Mutating a minibinder against a GCN5-related N-acetyltransferase

The target is a GCN5-related N-acetyltransferase from Actinomycetes: MADHREVVVVRWPGQTASVEDGLAALLAAYHLRTEAEKGEAVAEASDLPDRYRAEITDPWTAFAADAVLVALQGDTAVGCLVVTAPSEGRSEIKRLWTDPVFRGRGVASALLGAAFAHAAENGVETVRLSVWEWRSDAIALYERLGFTVTKSWEERKQLVCMHRAVRVVTATR

The starting minibinder is: RRRDRDDSFIYIDRGYRPEDRSDRDRVVYQVTYIRFYTDDRGRRVRERKTIKIELPRDDSRLTLRRILAYL

The predicted pose of the binder on its target:
Amino acid sequence: MADHREVVVVRWPGQTASVEDGLAALLAAYHLRTEAEKGEAVAEASDLPDRYRAEITDPWTAFAADAVLVALQGDTAVGCLVVTAPSEGRSEIKRLWTDPVFRGRGVASALLGAAFAHAAENGVETVRLSVWEWRSDAIALYERLGFTVTKSWEERKQLVCMHRAVRVVTATR
Amino acid sequence: RRRDRDDSFIYIDRGYRPEDRSDRDRVVYQVTYIRFYTDDRGRRVRERKTIKIELPRDDSRLTLRRILAYL
Repeated sequence: MADHREVVVVRWPGQTASVEDGLAALLAAYHLRTEAEKGEAVAEASDLPDRYRAEITDPWTAFAADAVLVALQGDTAVGCLVVTAPSEGRSEIKRLWTDPVFRGRGVASALLGAAFAHAAENGVETVRLSVWEWRSDAIALYERLGFTVTKSWEERKQLVCMHRAVRVVTATR
Repeated sequence: RRRDRDDSFIYIDRGYRPEDRSDRDRVVYQVTYIRFYTDDRGRRVRERKTIKIELPRDDSRLTLRRILAYL
């Protein structure tokens, strides 16, 4: 049996619908928190802008070209992220969220490590992301994982753009 | 944070396909996963492994719960 303390990362959609309910909850929490941080808080997920609600209610369509990764501890979905389809040797990581109850257990690091493995298997040379400048804990995590700040590709001034080379250690390690 | 147990995880990227077999009483799946951990020397290690999961044909639905039970 899997240890409750060990994080398992799976690619969605997968073999079970129970992951989908957990994914929806994680995406809802991500968007609700982000909107609140921007001063645009809403009471519940059904009040989010349509573009974000679409991700929550129909992630299959919203992320059809992307890889969605879900972290599990036991049967519980505790975090997620999205890796975009490769373009010109680059992929972007979006929607990284970890359940606050499960903070400090390496969930975000596991999701990012799985994202790097996924990117390497798909011929990606560079992983990029943008992150709101006030999310200092996330930025610190990205720096510890080898991301560096780079020239912005975002029109929104408060987004910090970061990148990291994808490095595949040979399978014999 | 310490570099031992809290930094290990398993990534299951795919591999949930039944194998064709002449024995029709069971369905066999190959599941490939990668285990990430820090070894005794502080190095990050990744180990790719494949396991076989055999289920009765009349109860052969492979779920994430069943996969996790083998790990």

All structures and binding effects here are computed, not measured.

D7G/G15V/S22Y is expected to improve binding, and becomes the incumbent, the design that subsequent variants are built on and compared with. Val15, on the binder's first strand, rests against target Thr16, where glycine had no side chain to offer. Binder loop positions 7 and 22 make no lasting contact before or after. The pose shifts, so that the binder's helical Leu64 trades target Leu72 for Val8 and a backbone hydrogen bond to Thr16, which binder Ile67 also reaches. This clustering around one threonine plausibly explains the gain, though no mutation can be credited alone.

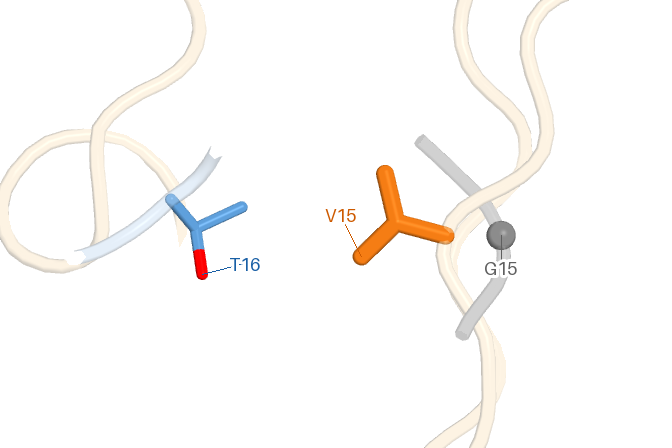
G15V beside target Thr16, with the old side chain gray, the new one orange and the target blue. Each close-up shows one of several predicted models, with close polar atoms joined by dashes; some don't hold up in repeat predictions, and the text doesn't count them.

When F9W/I10W/L62N is modeled, the complex is severely destabilized, with no reliable placement for the binder. In the incumbent's first strand, Phe9 lies against target Val7, Ala110 and Gly113, while Ile10 pairs its backbone with target Val7 and Val9. Its loop residue Leu62 only grazes the target. Two adjacent tryptophans may be too bulky to let the strands pair.

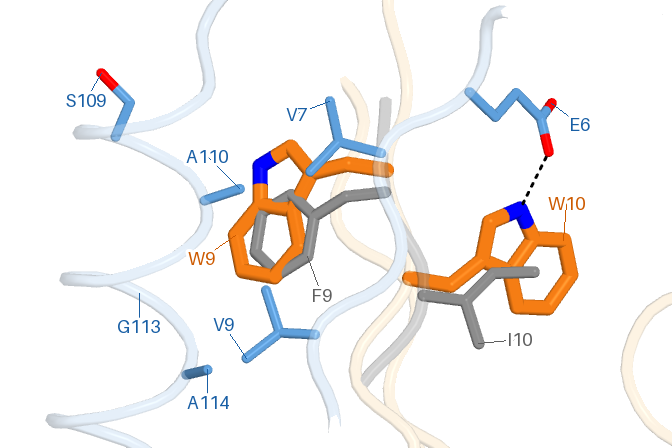
F9W/I10W with target Glu6, Val7, Val9, Ala110 and Gly113.

For D6Q/T63D, the predicted call is essentially no change in binding, so the incumbent stays. Both are binder loop positions. Gln6 brushes target Ser109 and Leu145, where aspartate had no stable partner, and residue 63 skims target Thr16 as either threonine or aspartate. Such glancing contacts probably contribute little.

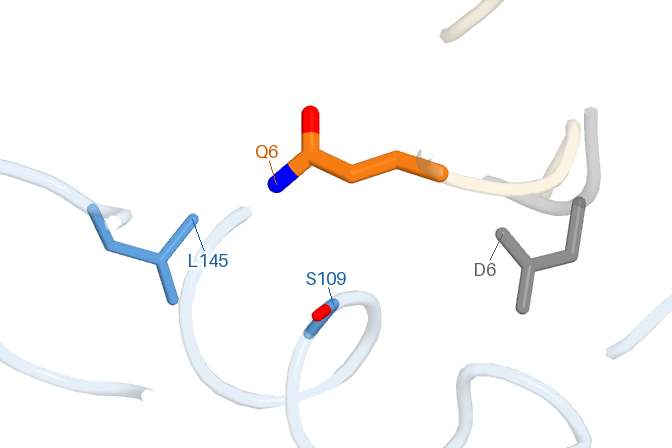
D6Q near target Ser109 and Leu145, with the old binder superposed on the new pose.

R46E/L64V is expected to strengthen binding, and both mutations are carried forward. On the binder's helix, Leu64 lay against target Val8 and Val10 and hydrogen bonded to the Thr16 backbone; the shorter valine sits against target Leu72 instead. On the binder's third strand, Glu46 gives up arginine's faint contact with target Ala117. Valine may fit this hydrophobic patch more comfortably, but the charge reversal could also contribute.

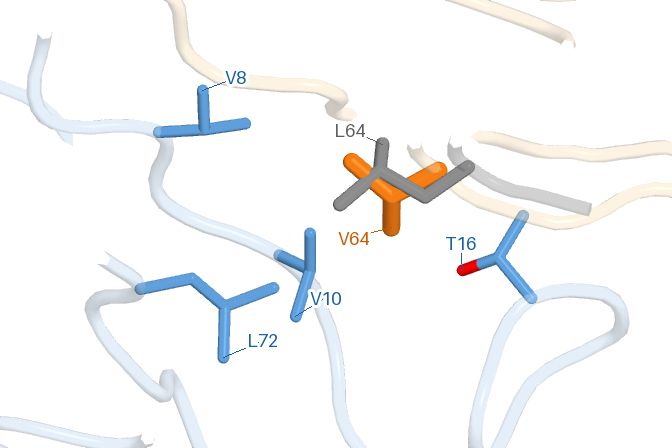
L64V among target Val8, Val10, Thr16 and Leu72.

Modeling F9L/F36Y/R65M greatly destabilizes the complex and leaves the pose uncertain. Three binder contacts are disturbed together: Phe9 on target Val7, Ala110 and Gly113, second-strand Phe36 on the same glycine, and helical Arg65 in a salt bridge with target Asp75. Methionine cannot keep that bridge, and leucine probably covers the flat surface over a helical glycine less well than a ring does.

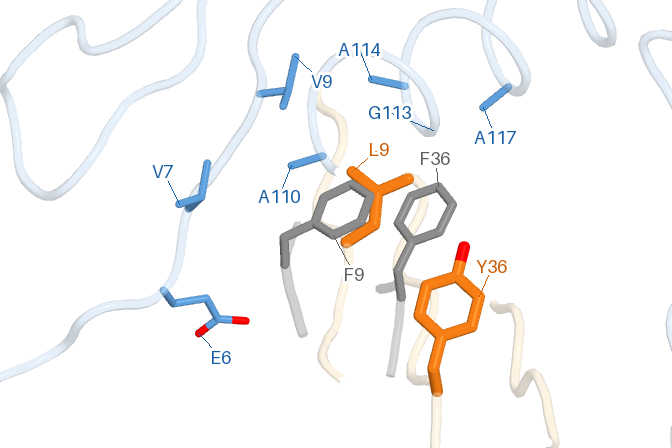
F9L/F36Y with target Val7, Ala110, Gly113 and Ala114.

With F9I/I10W/V64Q, the prediction is much weaker binding, again without a dependable pose. The binder loses its ring at position 9, takes on a bulky indole where Ile10 pairs with the target strand, and puts a polar amide where Val64 met target Leu72. Any of these could be responsible.

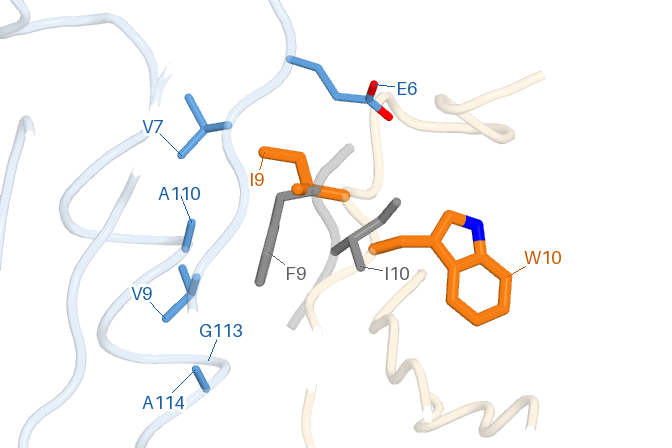
F9I/I10W with target Glu6, Val7, Val9, Ala110 and Gly113.

R61G/Y70R is expected to leave binding about as it is, and is not kept. Arg61, in a binder loop, only skirts target Ala17 and Ser18, and glycine loses even that. Position 70 on the binder's helix has no consistent partner as either residue. Neither side chain seems to matter much to the interface.

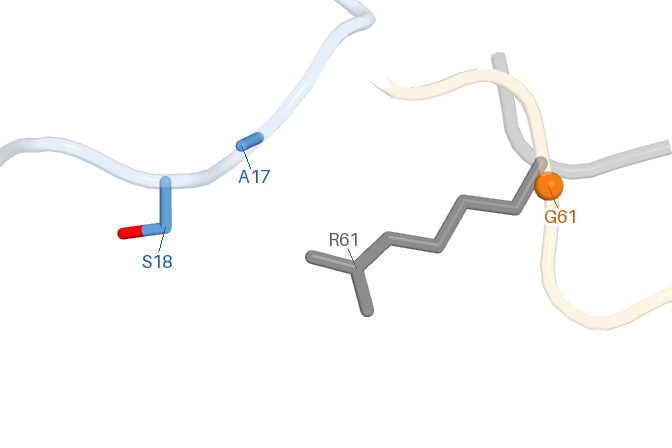
R61G beside target Ala17 and Ser18.

When R61V/V64L/R65N is modeled, the complex is destabilized. Restoring leucine moves binder residue 64 from target Leu72 to Val10, and the short, neutral Asn65 keeps only a marginal contact with target Asp75 in place of a salt bridge. Binder Val61 makes just fleeting contacts. The lost charge pair and the longer side chain at 64 are both reasonable suspects.

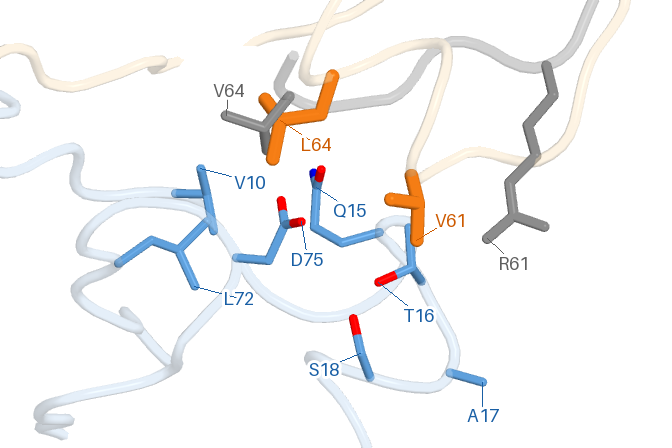
R61V/V64L with target Val10, Thr16, Ser18, Leu72 and Asp75.

The predicted call on R3K/D13E/R48L is a large loss of binding. Glu13, on the binder's first strand, reaches further than aspartate, making a salt bridge with target Arg11 and a hydrogen bond to His118. On the third strand, however, Leu48 settles on target Ala117, giving up arginine's packing and salt bridge with Glu121. Binder Lys3, in a loop, hardly reaches target Arg144. The pose shifts and sheds packing on target Val10, Leu72 and Gly113, so the new contacts apparently fail to repay the losses.

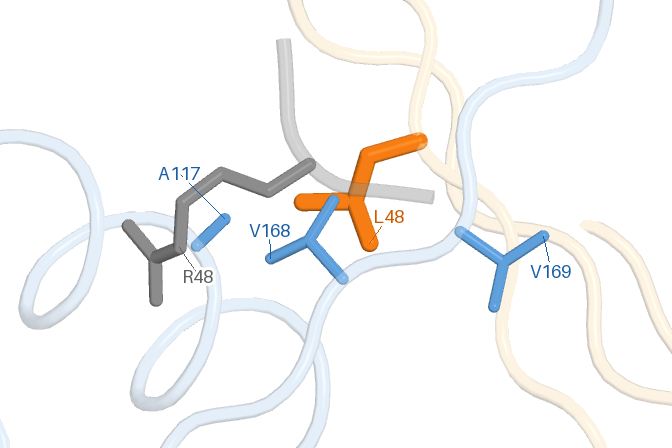
R48L near target Ala117, Val168 and Val169, with the old binder superposed on the new pose.

R3H/V15T/L68P is expected to weaken binding sharply, and no trustworthy pose emerges. The incumbent's Leu68 rests on target Val8 from within a helix, which proline, lacking a backbone amide hydrogen, is likely to distort. Threonine also adds polarity where binder Val15 now meets target Gln15. Binder Arg3 had no stable contact to lose.

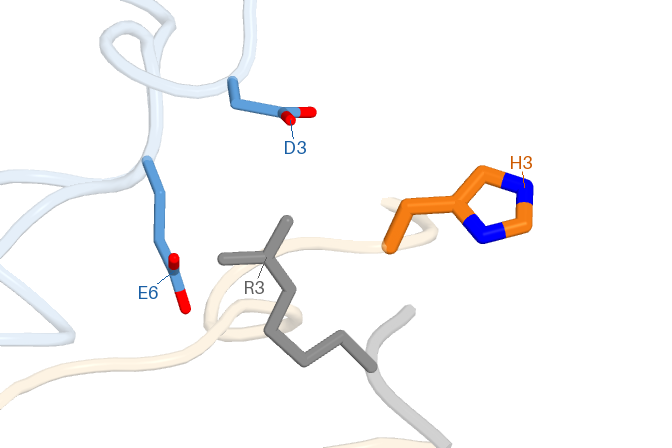
R3H near target Asp3 and Glu6, with the variant superposed on the earlier design's pose.

In the model of S8R/Y11F/Y29L, the complex is strongly destabilized. Yet Phe11, on the binder's first strand, keeps tyrosine's contacts with target Val9, Arg11, Leu69 and Ala114. Binder loop residue 8 still only grazes target Glu6, and second-strand residue 29 stays off the interface. The contacts do not explain this result.

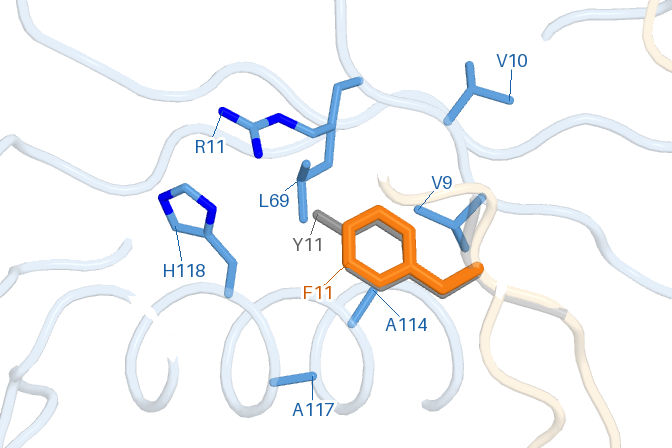
Y11F among target Val9, Arg11, Leu69 and Ala114.

For Y11I/F36S/R48K, the prediction is reduced binding. Binder Ile11 keeps only target Ala114 from the patch the ring covered, and Ser36 no longer reaches target Gly113. Binder Lys48 preserves the salt bridge to target Glu121 without arginine's packing. The pose shifts, taking binder Phe9 off that glycine and bringing binder Asp13 near the like-charged glutamate. The smaller side chains seem to leave the target helix poorly covered.

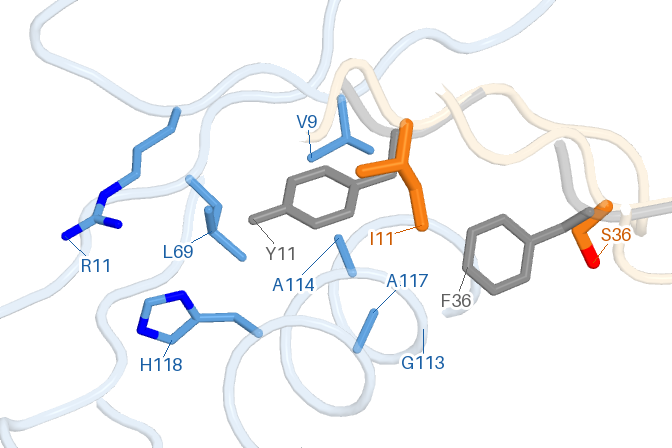
Y11I/F36S with target Val9, Arg11, Leu69, Gly113 and Ala114.

Y11F/F36W/L68F is expected to weaken binding greatly. Binder Trp36 spreads from target Gly113 onto Ala114, and Phe68 keeps leucine's contact with target Val8. But the pose moves: binder residue 11 leaves its largely hydrophobic site for target Glu121, and binder Arg65 loses target Asp75. One reading is that the indole crowds the neighboring ring out of place.

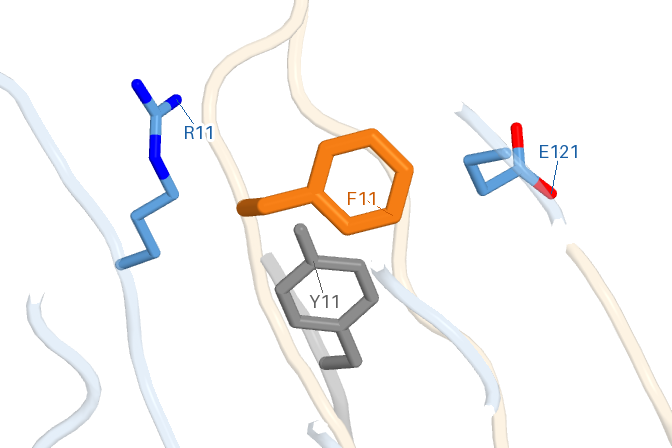
Y11F with target Arg11 and Glu121, the old binder superposed on the new pose.

When D13E/T63Y/V64L is modeled, the complex is less stable. Binder Glu13 again forms a salt bridge with target Arg11, and Tyr63 lies against target Gln15 and hydrogen bonds to it, while Leu64 loosens the hold on target Leu72. In the shifted pose, the first strand gains a backbone hydrogen bond to target Arg11 but loses both its bond to Val7 and its packing there. Tightening one end of the strand appears to cost the other.

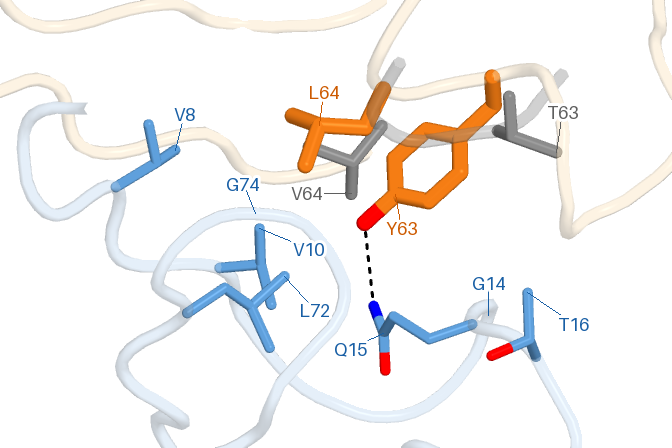
T63Y/V64L with target Val8, Gln15, Thr16, Leu72 and Gly74.

The predicted call on D13P/L62R/I67K is much reduced binding. Binder Pro13 and Arg62 touch the target as faintly as their predecessors, and helical Lys67 loses a light contact with target Thr16. The larger changes lie elsewhere, as the pose shifts and packing on target Arg11, Leu72 and Glu121 disappears. Proline suits a paired strand poorly and may be distorting this one.

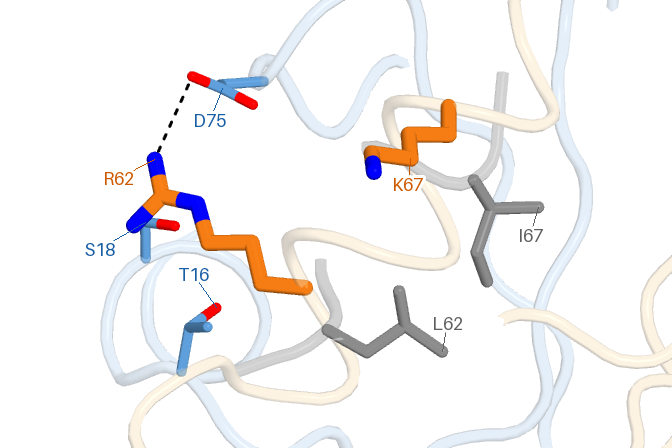
L62R/I67K near target Thr16, Ser18 and Asp75, with the old binder superposed on the new pose.

Y11F/K52R/L71I is expected to improve binding, and becomes the incumbent. Binder Phe11 holds target Val9, Arg11, Leu69 and Ala114 and adds His118. Binder Phe9 picks up target Val9, while Val64 exchanges target Leu72 for packing and a backbone hydrogen bond at Thr16. Third-strand residue 52 and terminal residue 71 stay off the interface. Dropping the hydroxyl may let the ring seat better, but Y11F also appears in two much poorer variants, so the accompanying mutations evidently matter.

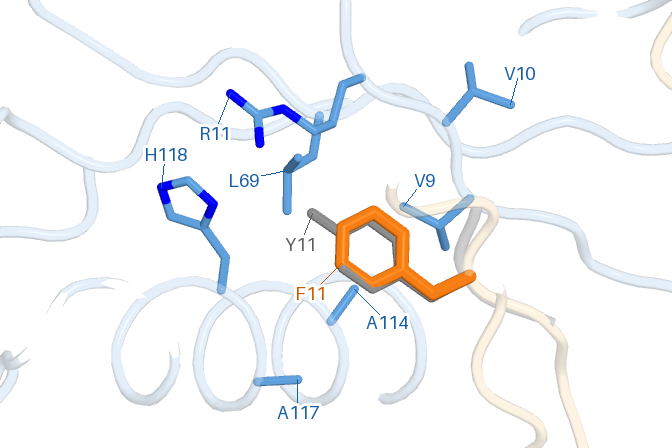
Y11F among target Val9, Arg11, Leu69, Ala114 and His118.

Modeling D20N/V28I/D59K leaves the complex essentially unaffected, and the incumbent stands. Binder loop residues 20 and 59 and second-strand residue 28 have no lasting target contact in either form, which probably explains why even a sizable change in charge is tolerated.

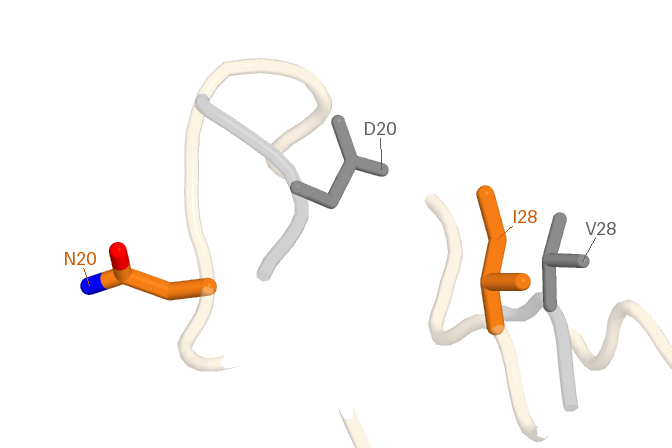
D20N/V28I, with no target residue near enough to draw.

For R2Y/F9L/E46R, the prediction is far weaker binding, with no well-defined pose. The incumbent's Phe9 spans target Val7, Val9, Ala110 and Gly113, whereas its Glu46 merely brushes target Ala117 and its loop residue Arg2 has no regular partner. Losing the ring is the likeliest cause, since every variant that replaces Phe9 loses its pose, although none changes it alone.

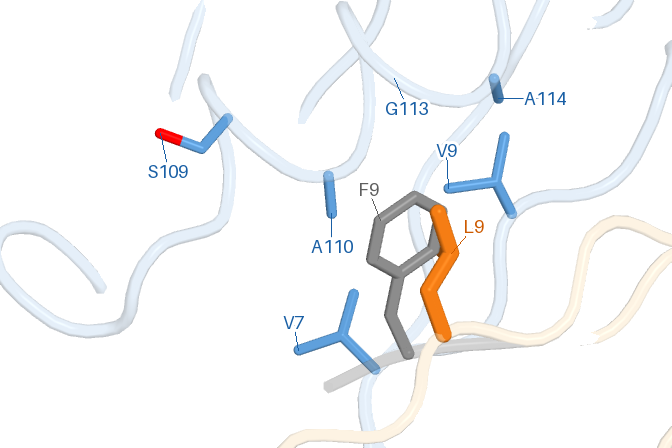
F9L with target Val7, Val9, Ala110 and Gly113.

The best design overall carries D7G/Y11F/G15V/S22Y/R46E/K52R/L64V/L71I and is predicted to bind far better than the start, with a confidently modeled interface: RRRDRDGSFIFIDRVYRPEDRYDRDRVVYQVTYIRFYTDDRGRRVEERKTIRIELPRDDSRLTVRRILAYI

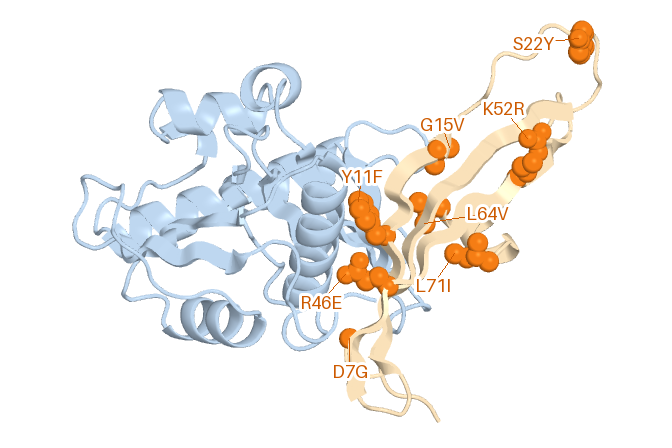
The whole final complex, with the target pale blue, the binder pale orange and the side chains that differ from the start as orange spheres.

The predictions favor a binder whose first strand pairs with the target's, through backbone hydrogen bonds from Ile10 and Ile12 to target Val7 and Val9. Phenyl rings at binder positions 9, 11 and 36 cover the adjoining surface, including target Ala110, Gly113 and Ala114. Charge pairs flank them, binder Asp13 with target Arg11 and binder Arg48 with target Glu121. Aliphatic side chains complete the interface, with binder Val15, Val64 and Ile67 around target Thr16, and binder Val64 and Leu68 on target Val8.

Because the mutations come in groups, the cautions are inferences. The predictions disfavor replacing binder Phe9, Phe36 or Arg48, removing the ring at 11, putting tryptophan at 10, returning to leucine at 64, or placing proline in the pairing strand or the helix. Both variants that replace binder Arg65 also fare worse, although its salt bridge is not among the final contacts. New contacts, like those of binder Glu13, do not appear worthwhile when the existing packing or strand pairing is displaced along the way.